The target is a SAM-dependent methyltransferase from Betaproteobacteria.

Target sequence: MITTTIAELQSALRLLANDIAVSVPWDALHKWAGSNPLAVEHYAQLQGLWNEVWWEANRATPAPAVYLYHGSAKLTLVRESTLDDPPAVALQDLACISVPQ

Starting antibody Fv, with the heavy and light chains each numbered sequentially: VH: EVQLQESGPSLVKPSQTLSLTCSVTGDSVTSGLWSWIRKFPGNKLEYMGYIIFDGDELYHPSLKSRISITRDTSKNQYYLQLNSVTTEDTATYYCARGKAGYWGQGTSVTVSS VL: DIVLTQSPATLSVTPGDSVSLSCRASQSVLSHLHWYQQKSHESPRLLIKYASKLMSGIPSRFSGSGSGTDFTLSINSVETEDFGMYFCQQSLGFIATFGGGTKLEIK

Backbone model:
């Protein structure tokens, strides 16, 4: 895992902490993970990074759920399920399961 | 309350392009996820793909080489284009909100000479 | 692909009977399993989301249960308006998949 790509991912998550959504290109995610596709451990690491970034700014509240919108070019992370029913898959669901996405 | 209505041809010849329109009222196509689903003879449902609020798309792998989903935000519409159709593409086509909490009425499309 | 297998393919009942419909996933979908009803000449309608959450406006005689790989839709005291097709859907994958359906018909 390359340290510089972690810093870029943390920067994107800090934007998410101050906004409703952020998009991360798949090229950046795959470089960070060192693999394609992402595995359960990568989603678990992403959930952990989100918890850390959120706690930095919002110590009194638990991190909100993050929902995933998968496109061909990028993964878009959204801090609240907005309008879909059933809603988009939550990051914590992909981070907890032993079965590949 | 969101409402979706499909429109387009009911008959398409093999090798042509199937083009369908979904007209959306009660919500904006720039919010959420908007999908196309088809039901084959024999009641098999296939989730074809979607367009999301920022304009990115994802397609079923079996369709990736010949499908396109686009939108026109000024008309609050989104579109299905399926190239090089065969008789196996004969189905009822639905537009749907999200992973299908709300469905359009469906439009029957026959691919025949 | 996550394959959903519904059984039985057809269920013939008399109004007033109570029935259960089965959906089995080829791998765990947690609780990301949803049930749809499609009556003749209508579009599908979402009945139950997340295995057990009844959608607004759906009669309380419908209920759902299960998690992981095995899911059940139950209808207590079937009414004549309930006959039609029932589909399960998983939404854990980015591309959703549907089961093959169960036809509920009058005996």
């Amino acid at each position: 895992m390359i340290t510089t790509t972690i810093a870029e991912l943390q920067s994107a998550l800090r934007l998410l902490a101050n906004d409703i959504a952020v998009s991360v290109p798949w090229d950046a995610l795959h470089k960070w993970a060192g693999s394609n596709p992402l595995a359960v451990e990568h989603y678990a690491q992403l959930q952990g990074l989100w918890n850390e970034v959120w706690w930095e700014a919002n110590r009194a509240t638990p991190a909100p759920a993050v929902y995933l919108y998968h496109g061909s070019a990028k993964l878009t992370l959204v801090r609240e399920s907005t309008l879909d029913d059933p809603p988009a898959v939550a990051l914590q669901d992909l981070a907890c399961i032993s079965v590949p996405q | 309350e969101v409402q979706l209505q499909e429109s387009g041809p009911s008959l398409v010849k093999p090798s042509q392009t199937l083009s369908l329109t979904c007209s959306v009222t009660g919500d904006s196509v720039t919010s959420g996820l908007w999908s196309w689903i088809r039901k084959f003879p024999g009641n098999k449902l296939e989730y074809m793909g979607y367009i999301i609020f920022d304009g990115d798309e994802l397609y079923h792998p079996s369709l990736k080489s010949r499908i396109s989903i686009t939108r026109d935000t000024s008309k609050n519409q989104y579109y299905l284009q399926l190239n090089s159709v065969t008789t196996e593409d004969t189905a009822t086509y639905y537009c749907a909100r999200g992973k299908a909490g709300y469905w359009g009425q469906g439009t029957s499309v026959t691919v025949s000479s | 692909d996550i394959v959903l297998t519904q059984s039985p393919a057809t269920l013939s009942v008399t109004p007033g009977d109570s029935v259960s419909l089965s959906c089995r996933a080829s791998q765990s979908v947690l609780s990301h399993l949803h049930w749809y009803q499609q009556k003749s000449h209508e579009s599908p309608r979402l009945l139950i989301k997340y295995a057990s959450k009844l959608m607004s406006g759906i009669p309380s005689r419908f209920s759902g249960s299960g998690s992981g790989t095995d899911f059940t839709l139950s209808i207590n005291s079937v009414e004549t308006e309930d006959f039609g097709m029932y589909f399960c859907q998983q939404s854990l994958g980015f591309i959703a998949t549907f089961g093959g359906g169960t036809k509920l018909e009058i005996k």

All structures and binding outcomes here are computed predictions, not measurements.

## Heavy I52D and A100T, light S28R

In the starting design, heavy I52 rests against target Y69, heavy A100 grazes target D85 and P86, and light S28 has no lasting contact. With all three mutated, computed binding drops sharply, and the starting design remains the working design. The mutant has no reliably predicted placement on the target. Burying a charged aspartate against an aromatic ring could be costly, but none of the mutations is isolated.

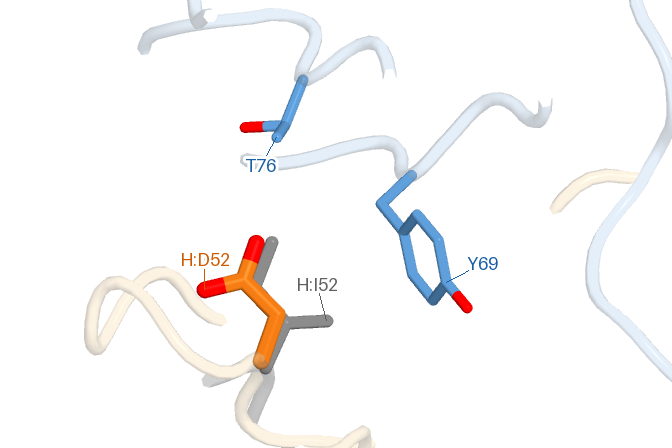
Heavy I52D near target Y69 and T76, with the old side chain gray, the new one orange and target residues blue. Each close-up shows one of several predicted models, with close polar atoms joined by dashes; a bond that most other predictions lack is treated as absent in the text.

## Heavy D56T

Heavy D56, in CDR-H2, lies against target G71 and A73, hydrogen-bonds to the S72 side chain and the backbone of S72 through K74, and forms a salt bridge with K74. The threonine mutant ranks lower and is dropped. T56 touches G71 and hydrogen-bonds to K74, but the wider network disappears, as does the bond from heavy D54 to target T76. A single hydroxyl probably cannot replace a carboxylate that accepts several bonds from this loop.

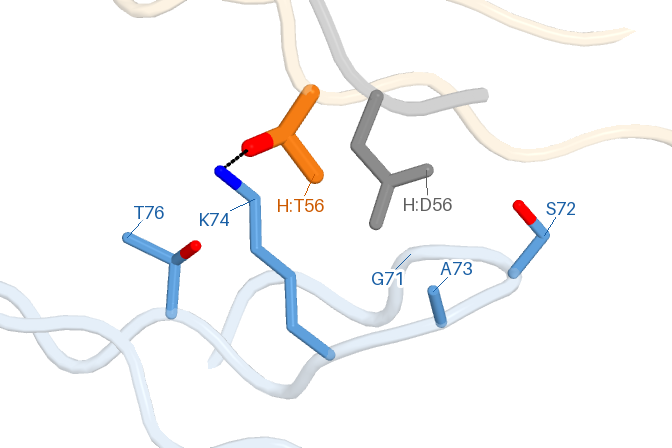
Heavy D56T beside target G71, S72, A73, K74 and T76.

## Heavy L58M and G98P, light Y50F

Heavy L58 contacts target H70, heavy G98 lies at the edge of target D84, and light Y50 sits against target P87. This mutant ranks far lower, so none of its mutations is kept. Its placement is too uncertain to read contacts from. Proline in place of a flexible glycine may distort CDR-H3, though the other mutations could also be responsible.

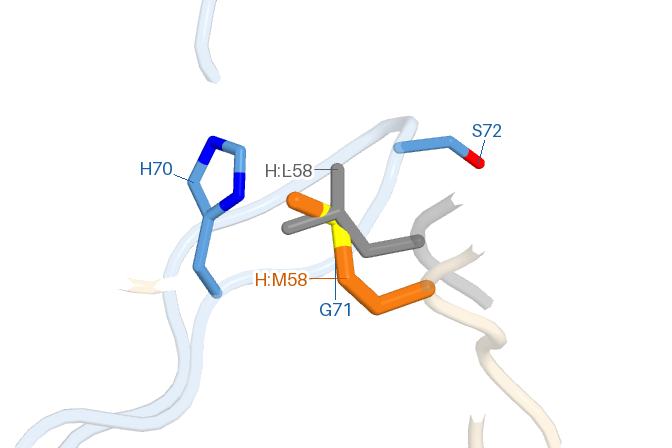
Heavy L58M near target H70, G71 and S72.

## Heavy R97V

Heavy R97, at the base of CDR-H3, makes a salt bridge with target D84 and a hydrogen bond to the backbone of target L83. Computed binding goes down with valine, and arginine stays. V97 makes no stable contact. The backbone bond between heavy G101 and target D85 also goes, along with light F94's contact with target V89. This acidic loop appears to need a long, positive side chain.

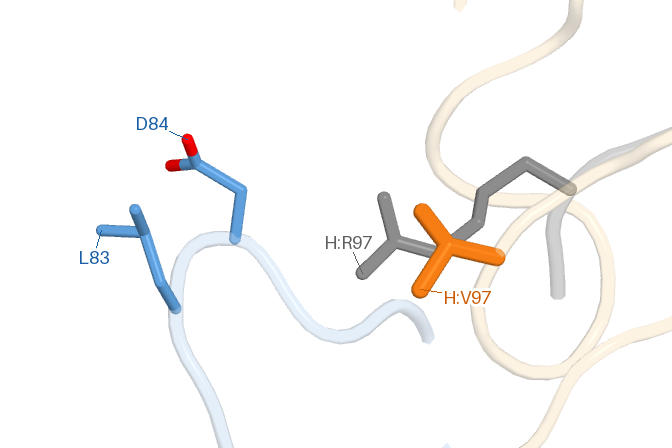
Heavy R97V with target L83 and D84.

## Light V29I and L92I

Light V29, in CDR-L1, makes no persistent contact, while light L92, in CDR-L3, leans on target I97. Together the mutations raise computed binding by a large margin, and the mutant becomes the working design. I29 just reaches target I97, and I92 rests on target V99. Light I2 now meets target P100, and light Q27 hydrogen-bonds to the backbone of target S98. The gain plausibly comes from engaging more of the target's C-terminal tail, although it cannot be assigned to either mutation.

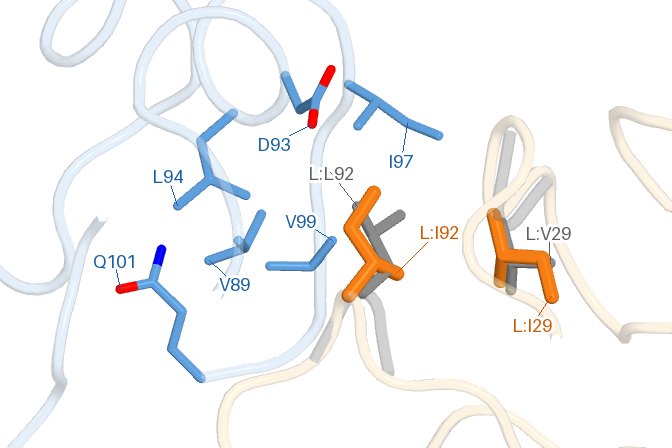
Light L92I and V29I among target V89, D93, L94, I97, V99 and Q101.

## Heavy D56N, light Q27R

Heavy D56 holds the target's G71–K74 loop, and light Q27 bonds to the backbone of target S98. The double mutant ranks below the working design and is set aside. N56 touches target G71 and K74 and retains a bond to the K74 backbone, but loses the salt bridge and the bonds to S72 and A73. R27 trades its hydrogen bond for contact with target P100. Either loss could matter, though the earlier threonine result supports a preference for aspartate at heavy 56.

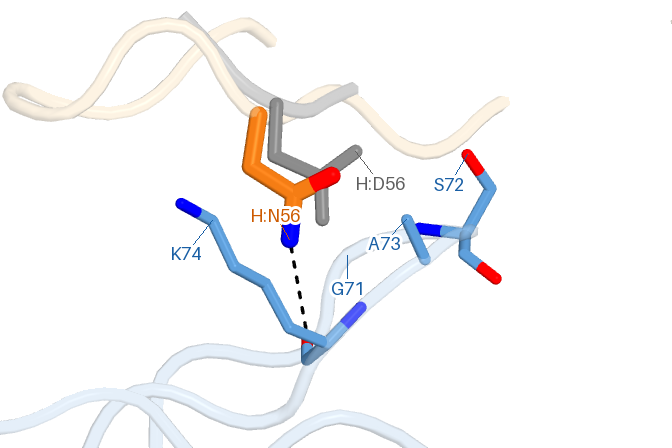
Heavy D56N beside target G71, S72, A73 and K74.

## Light G93Q

Light G93, in CDR-L3, only brushes target V99. With glutamine here, computed binding goes up, and the mutation joins the working design. Q93 hydrogen-bonds to the backbone of target P100, and light I2 gains contact with target V99. A long, neutral, polar side chain likely helps secure the tail by reaching backbone that glycine leaves unengaged.

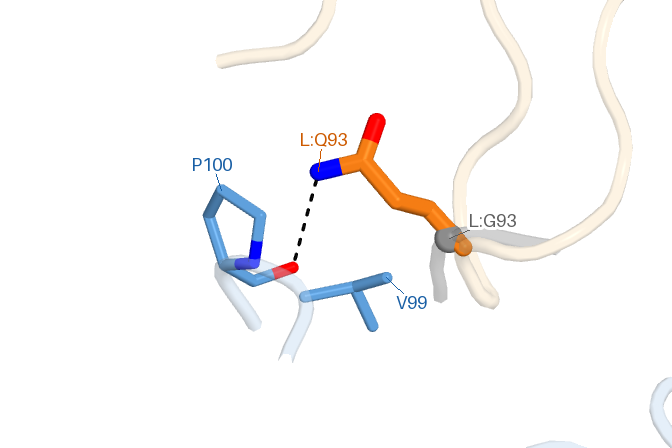
Light G93Q next to target V99 and P100.

## Heavy E57D, K99R and G101R

Heavy E57 hydrogen-bonds to target S72, including backbone to backbone. Heavy K99 skims target P86 and V89, and heavy G101 shares a backbone bond with target D85. The mutant ranks about level with the working design, which is retained. D57 preserves the S72 bonds and R99 remains peripheral. R101 keeps the backbone bond while adding packing and a salt bridge with D85. The cost of ordering and desolvating an arginine may offset that new charge pair.

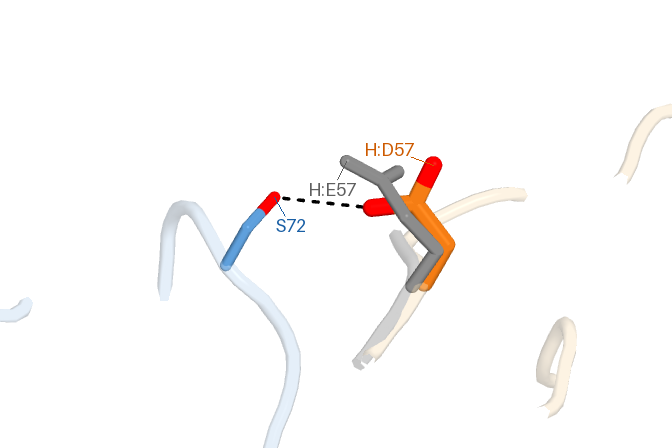
Heavy E57D with target S72.

## Heavy E57D

Here heavy E57, the partner of target S72, is shortened on its own. Computed binding is essentially unchanged, and glutamate stays for now. D57 makes the same hydrogen bonds, suggesting that backbone pairing matters more here than side-chain length.

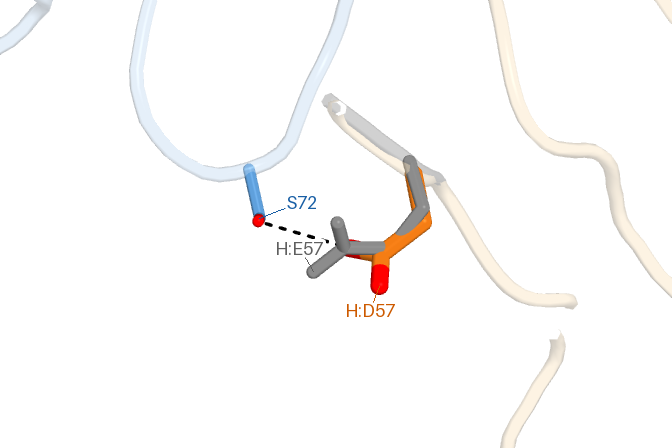
Heavy E57D as a single mutation, facing target S72.

## Heavy K99R

Heavy K99 has only glancing contact with target P86 and V89. Arginine leaves the ranking about where it is and is not adopted. R99 skirts target P86 through V89, while light I2 loses contact with target P100. That nonpolar stretch offers no charged partner, which may explain why the two basic residues perform alike.

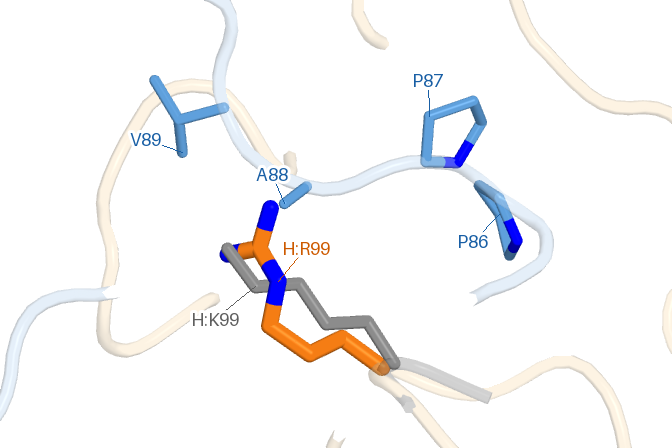
Heavy K99R alongside target P86, P87, A88 and V89.

## Heavy D54T

Heavy D54, in CDR-H2, forms a salt bridge with target K74. Computed binding holds steady with threonine, and the working design keeps aspartate. T54 lightly touches target S23 and T76, and heavy D56 loses both its own salt bridge to K74 and its packing on target A73. Since these charge pairs can go at little apparent cost, D56 probably matters mainly for its hydrogen bonds.

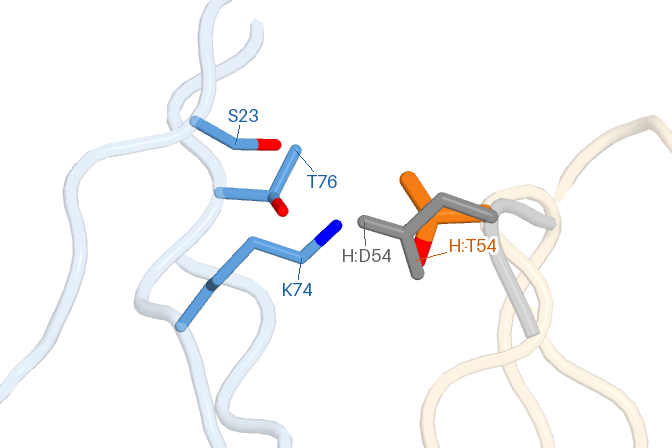
Heavy D54T near target S23, K74 and T76.

## Light Q89L

Light Q89, at the base of CDR-L3, makes marginal contact with target P86. The leucine mutant ranks much the same and is not carried forward. L89 has no stable target contact, and the backbone bond from heavy G101 to target D85 is lost. That bond thus looks dispensable, which points to arginine's own contacts as the likelier reason for the R97V result.

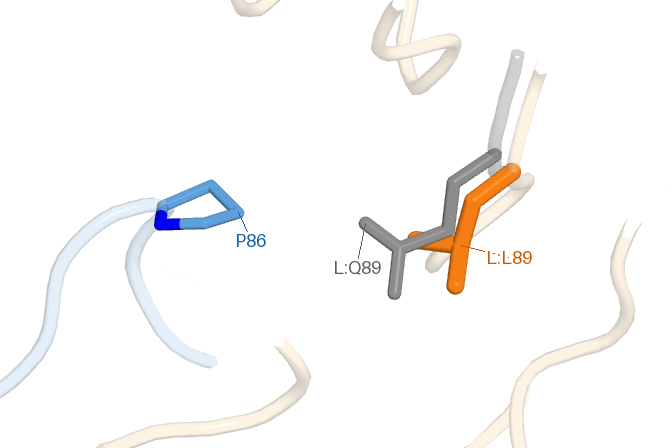
Light Q89L near target P86.

## Heavy I52L and E57D, light H32N

Heavy I52 lies against target Y69, heavy E57 bonds to target S72, and light H32 both packs against and hydrogen-bonds to target D93. This combination ranks higher and becomes the working design. L52 still meets Y69, D57 keeps the S72 bonds, and N32 keeps the D93 bond without the packing. Heavy F53 loses contact with target V78. These contacts do not explain the gain. E57D is neutral alone, so the other mutations, or the combination, probably account for it.

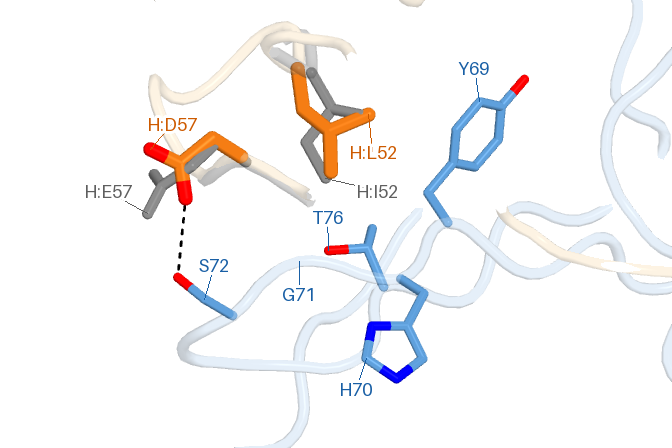
Heavy E57D and I52L with target Y69, H70, G71, S72 and T76.

## Heavy A100G, light N32H

Heavy A100 sits at the margin of target D85 and P86, and light N32 hydrogen-bonds to target D93. Computed binding shows no clear change, so the working design stands. G100 stays marginal, while the restored H32 bonds to D93 and packs against it and target V89. Either polar residue seems adequate at light 32. This hints that heavy I52L contributes to the preceding gain, although A100G could mask a difference.

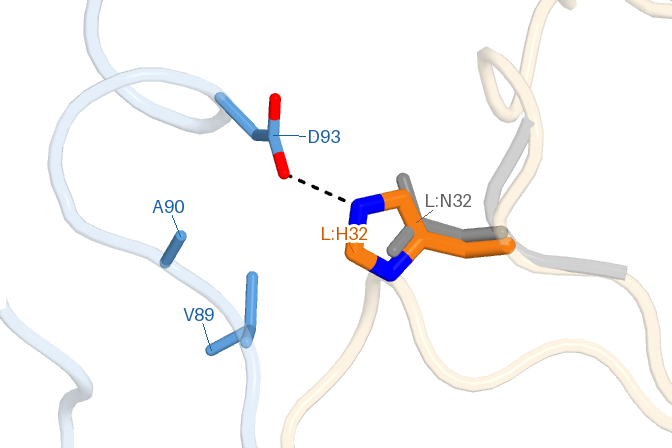
Light N32H near target V89, A90 and D93.

## Heavy L33I, light Y50F and F94Y

Heavy L33 contacts target Y69, and light Y50 contacts target P87. Light F94 nestles among target L68, H70, V89, L94 and Q101. Computed binding goes down for this mutant, and all three mutations are discarded. I33 adds contact with target D84, and F50 with target P86. Y94 gains a hydrogen bond to target Y43 but loses its packing on target L94. A hydroxyl may shift the ring within this largely hydrophobic pocket. However, Y50F also appears in an earlier mutant that ranks far lower, so the cause remains open.

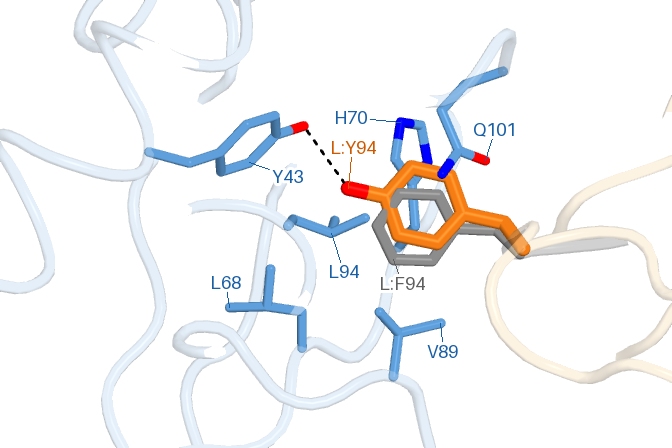
Light F94Y among target Y43, L68, H70, V89, L94 and Q101.

## Heavy R97G

Heavy R97 still pairs with target D84 and the backbone of target L83. Glycine ranks lower, and arginine is retained. Both interactions vanish, as does the bond from heavy G101 to target D85. Light H34 shifts from target P86 to P87, and light Y50 gains a bond to the backbone of target A88, evidently without compensating. Valine and glycine both lower computed binding, so the likely cause is the loss of arginine's charge and reach.

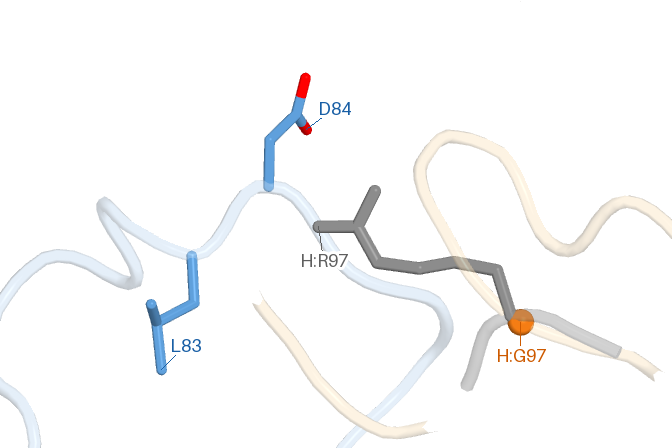
Heavy R97G with target L83 and D84.

## Heavy G101R, light S91A and I92L

Heavy G101 bonds to the backbone of target D85, and light S91 grazes target V89. Light I92 rests on target V99 and bonds through its backbone to target Q101. The ranking hardly moves, and the working design is unchanged. R101 again adds a salt bridge with D85, and A91 stays peripheral. L92 contacts target L94 and V99, but the backbone bonds from light 92 and 94 to Q101 are gone. Gains and losses may cancel, or either aliphatic residue may suit light 92 now that the tail is engaged.

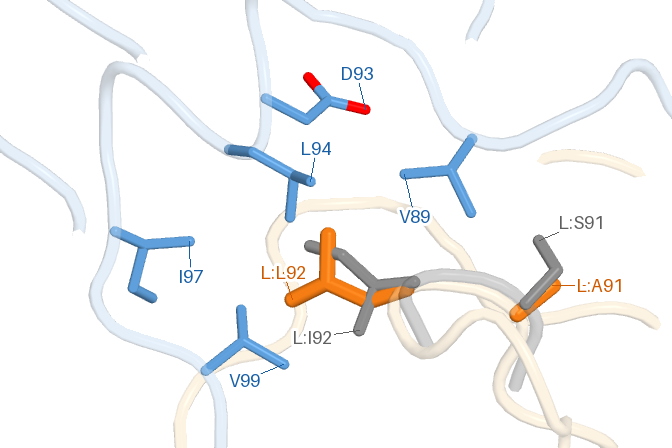
Light I92L and S91A near target V89, D93, L94, I97 and V99.

## The design and its target

The best design overall is: VH: EVQLQESGPSLVKPSQTLSLTCSVTGDSVTSGLWSWIRKFPGNKLEYMGYILFDGDDLYHPSLKSRISITRDTSKNQYYLQLNSVTTEDTATYYCARGKAGYWGQGTSVTVSS VL: DIVLTQSPATLSVTPGDSVSLSCRASQSILSNLHWYQQKSHESPRLLIKYASKLMSGIPSRFSGSGSGTDFTLSINSVETEDFGMYFCQQSIQFIATFGGGTKLEIK

It carries heavy I52L and E57D with light V29I, H32N, L92I and G93Q. It ranks far higher than the starting design, and its interface is predicted with confidence.

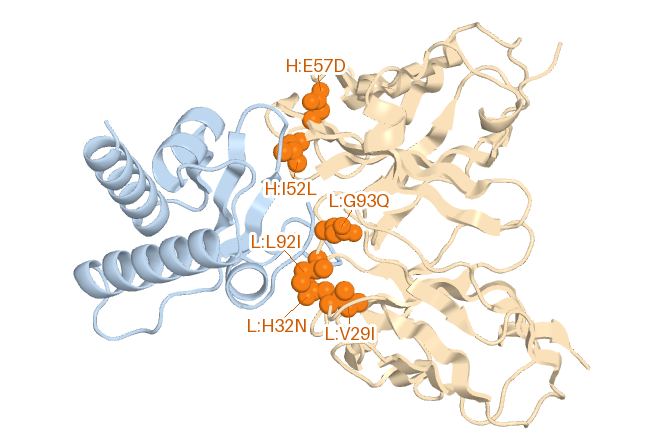
The whole final complex, with the target pale blue, the binder pale orange and side chains that differ from the start as orange spheres.

The predictions favor a binder that holds three parts of this target. Along target Y69–K74, they favor aspartate at heavy 56 to hydrogen-bond with the loop, and an aliphatic residue at heavy 52 against Y69. At target L83 and D84, they favor the long, positive side chain of heavy R97. Along the target's I97–Q101 tail, they favor aliphatic residues at light 29 and 92, with glutamine at light 93 to reach the backbone. Between these regions, light F94 fills the pocket around target L68, V89 and L94, and light 32 offers target D93 a hydrogen bond from asparagine or histidine.

The clearest changes to avoid are giving up the carboxylate at heavy 56 and putting a small, uncharged residue at heavy 97. Aspartate at heavy 52, proline at heavy 98, phenylalanine at light 50 and tyrosine at light 94 are suspect, but appear only alongside other mutations. Heavy 54, 57 and 99 and light 89 tolerate the substitutions tried, and an extra salt bridge to target D85 brings no predicted gain in the combinations tested.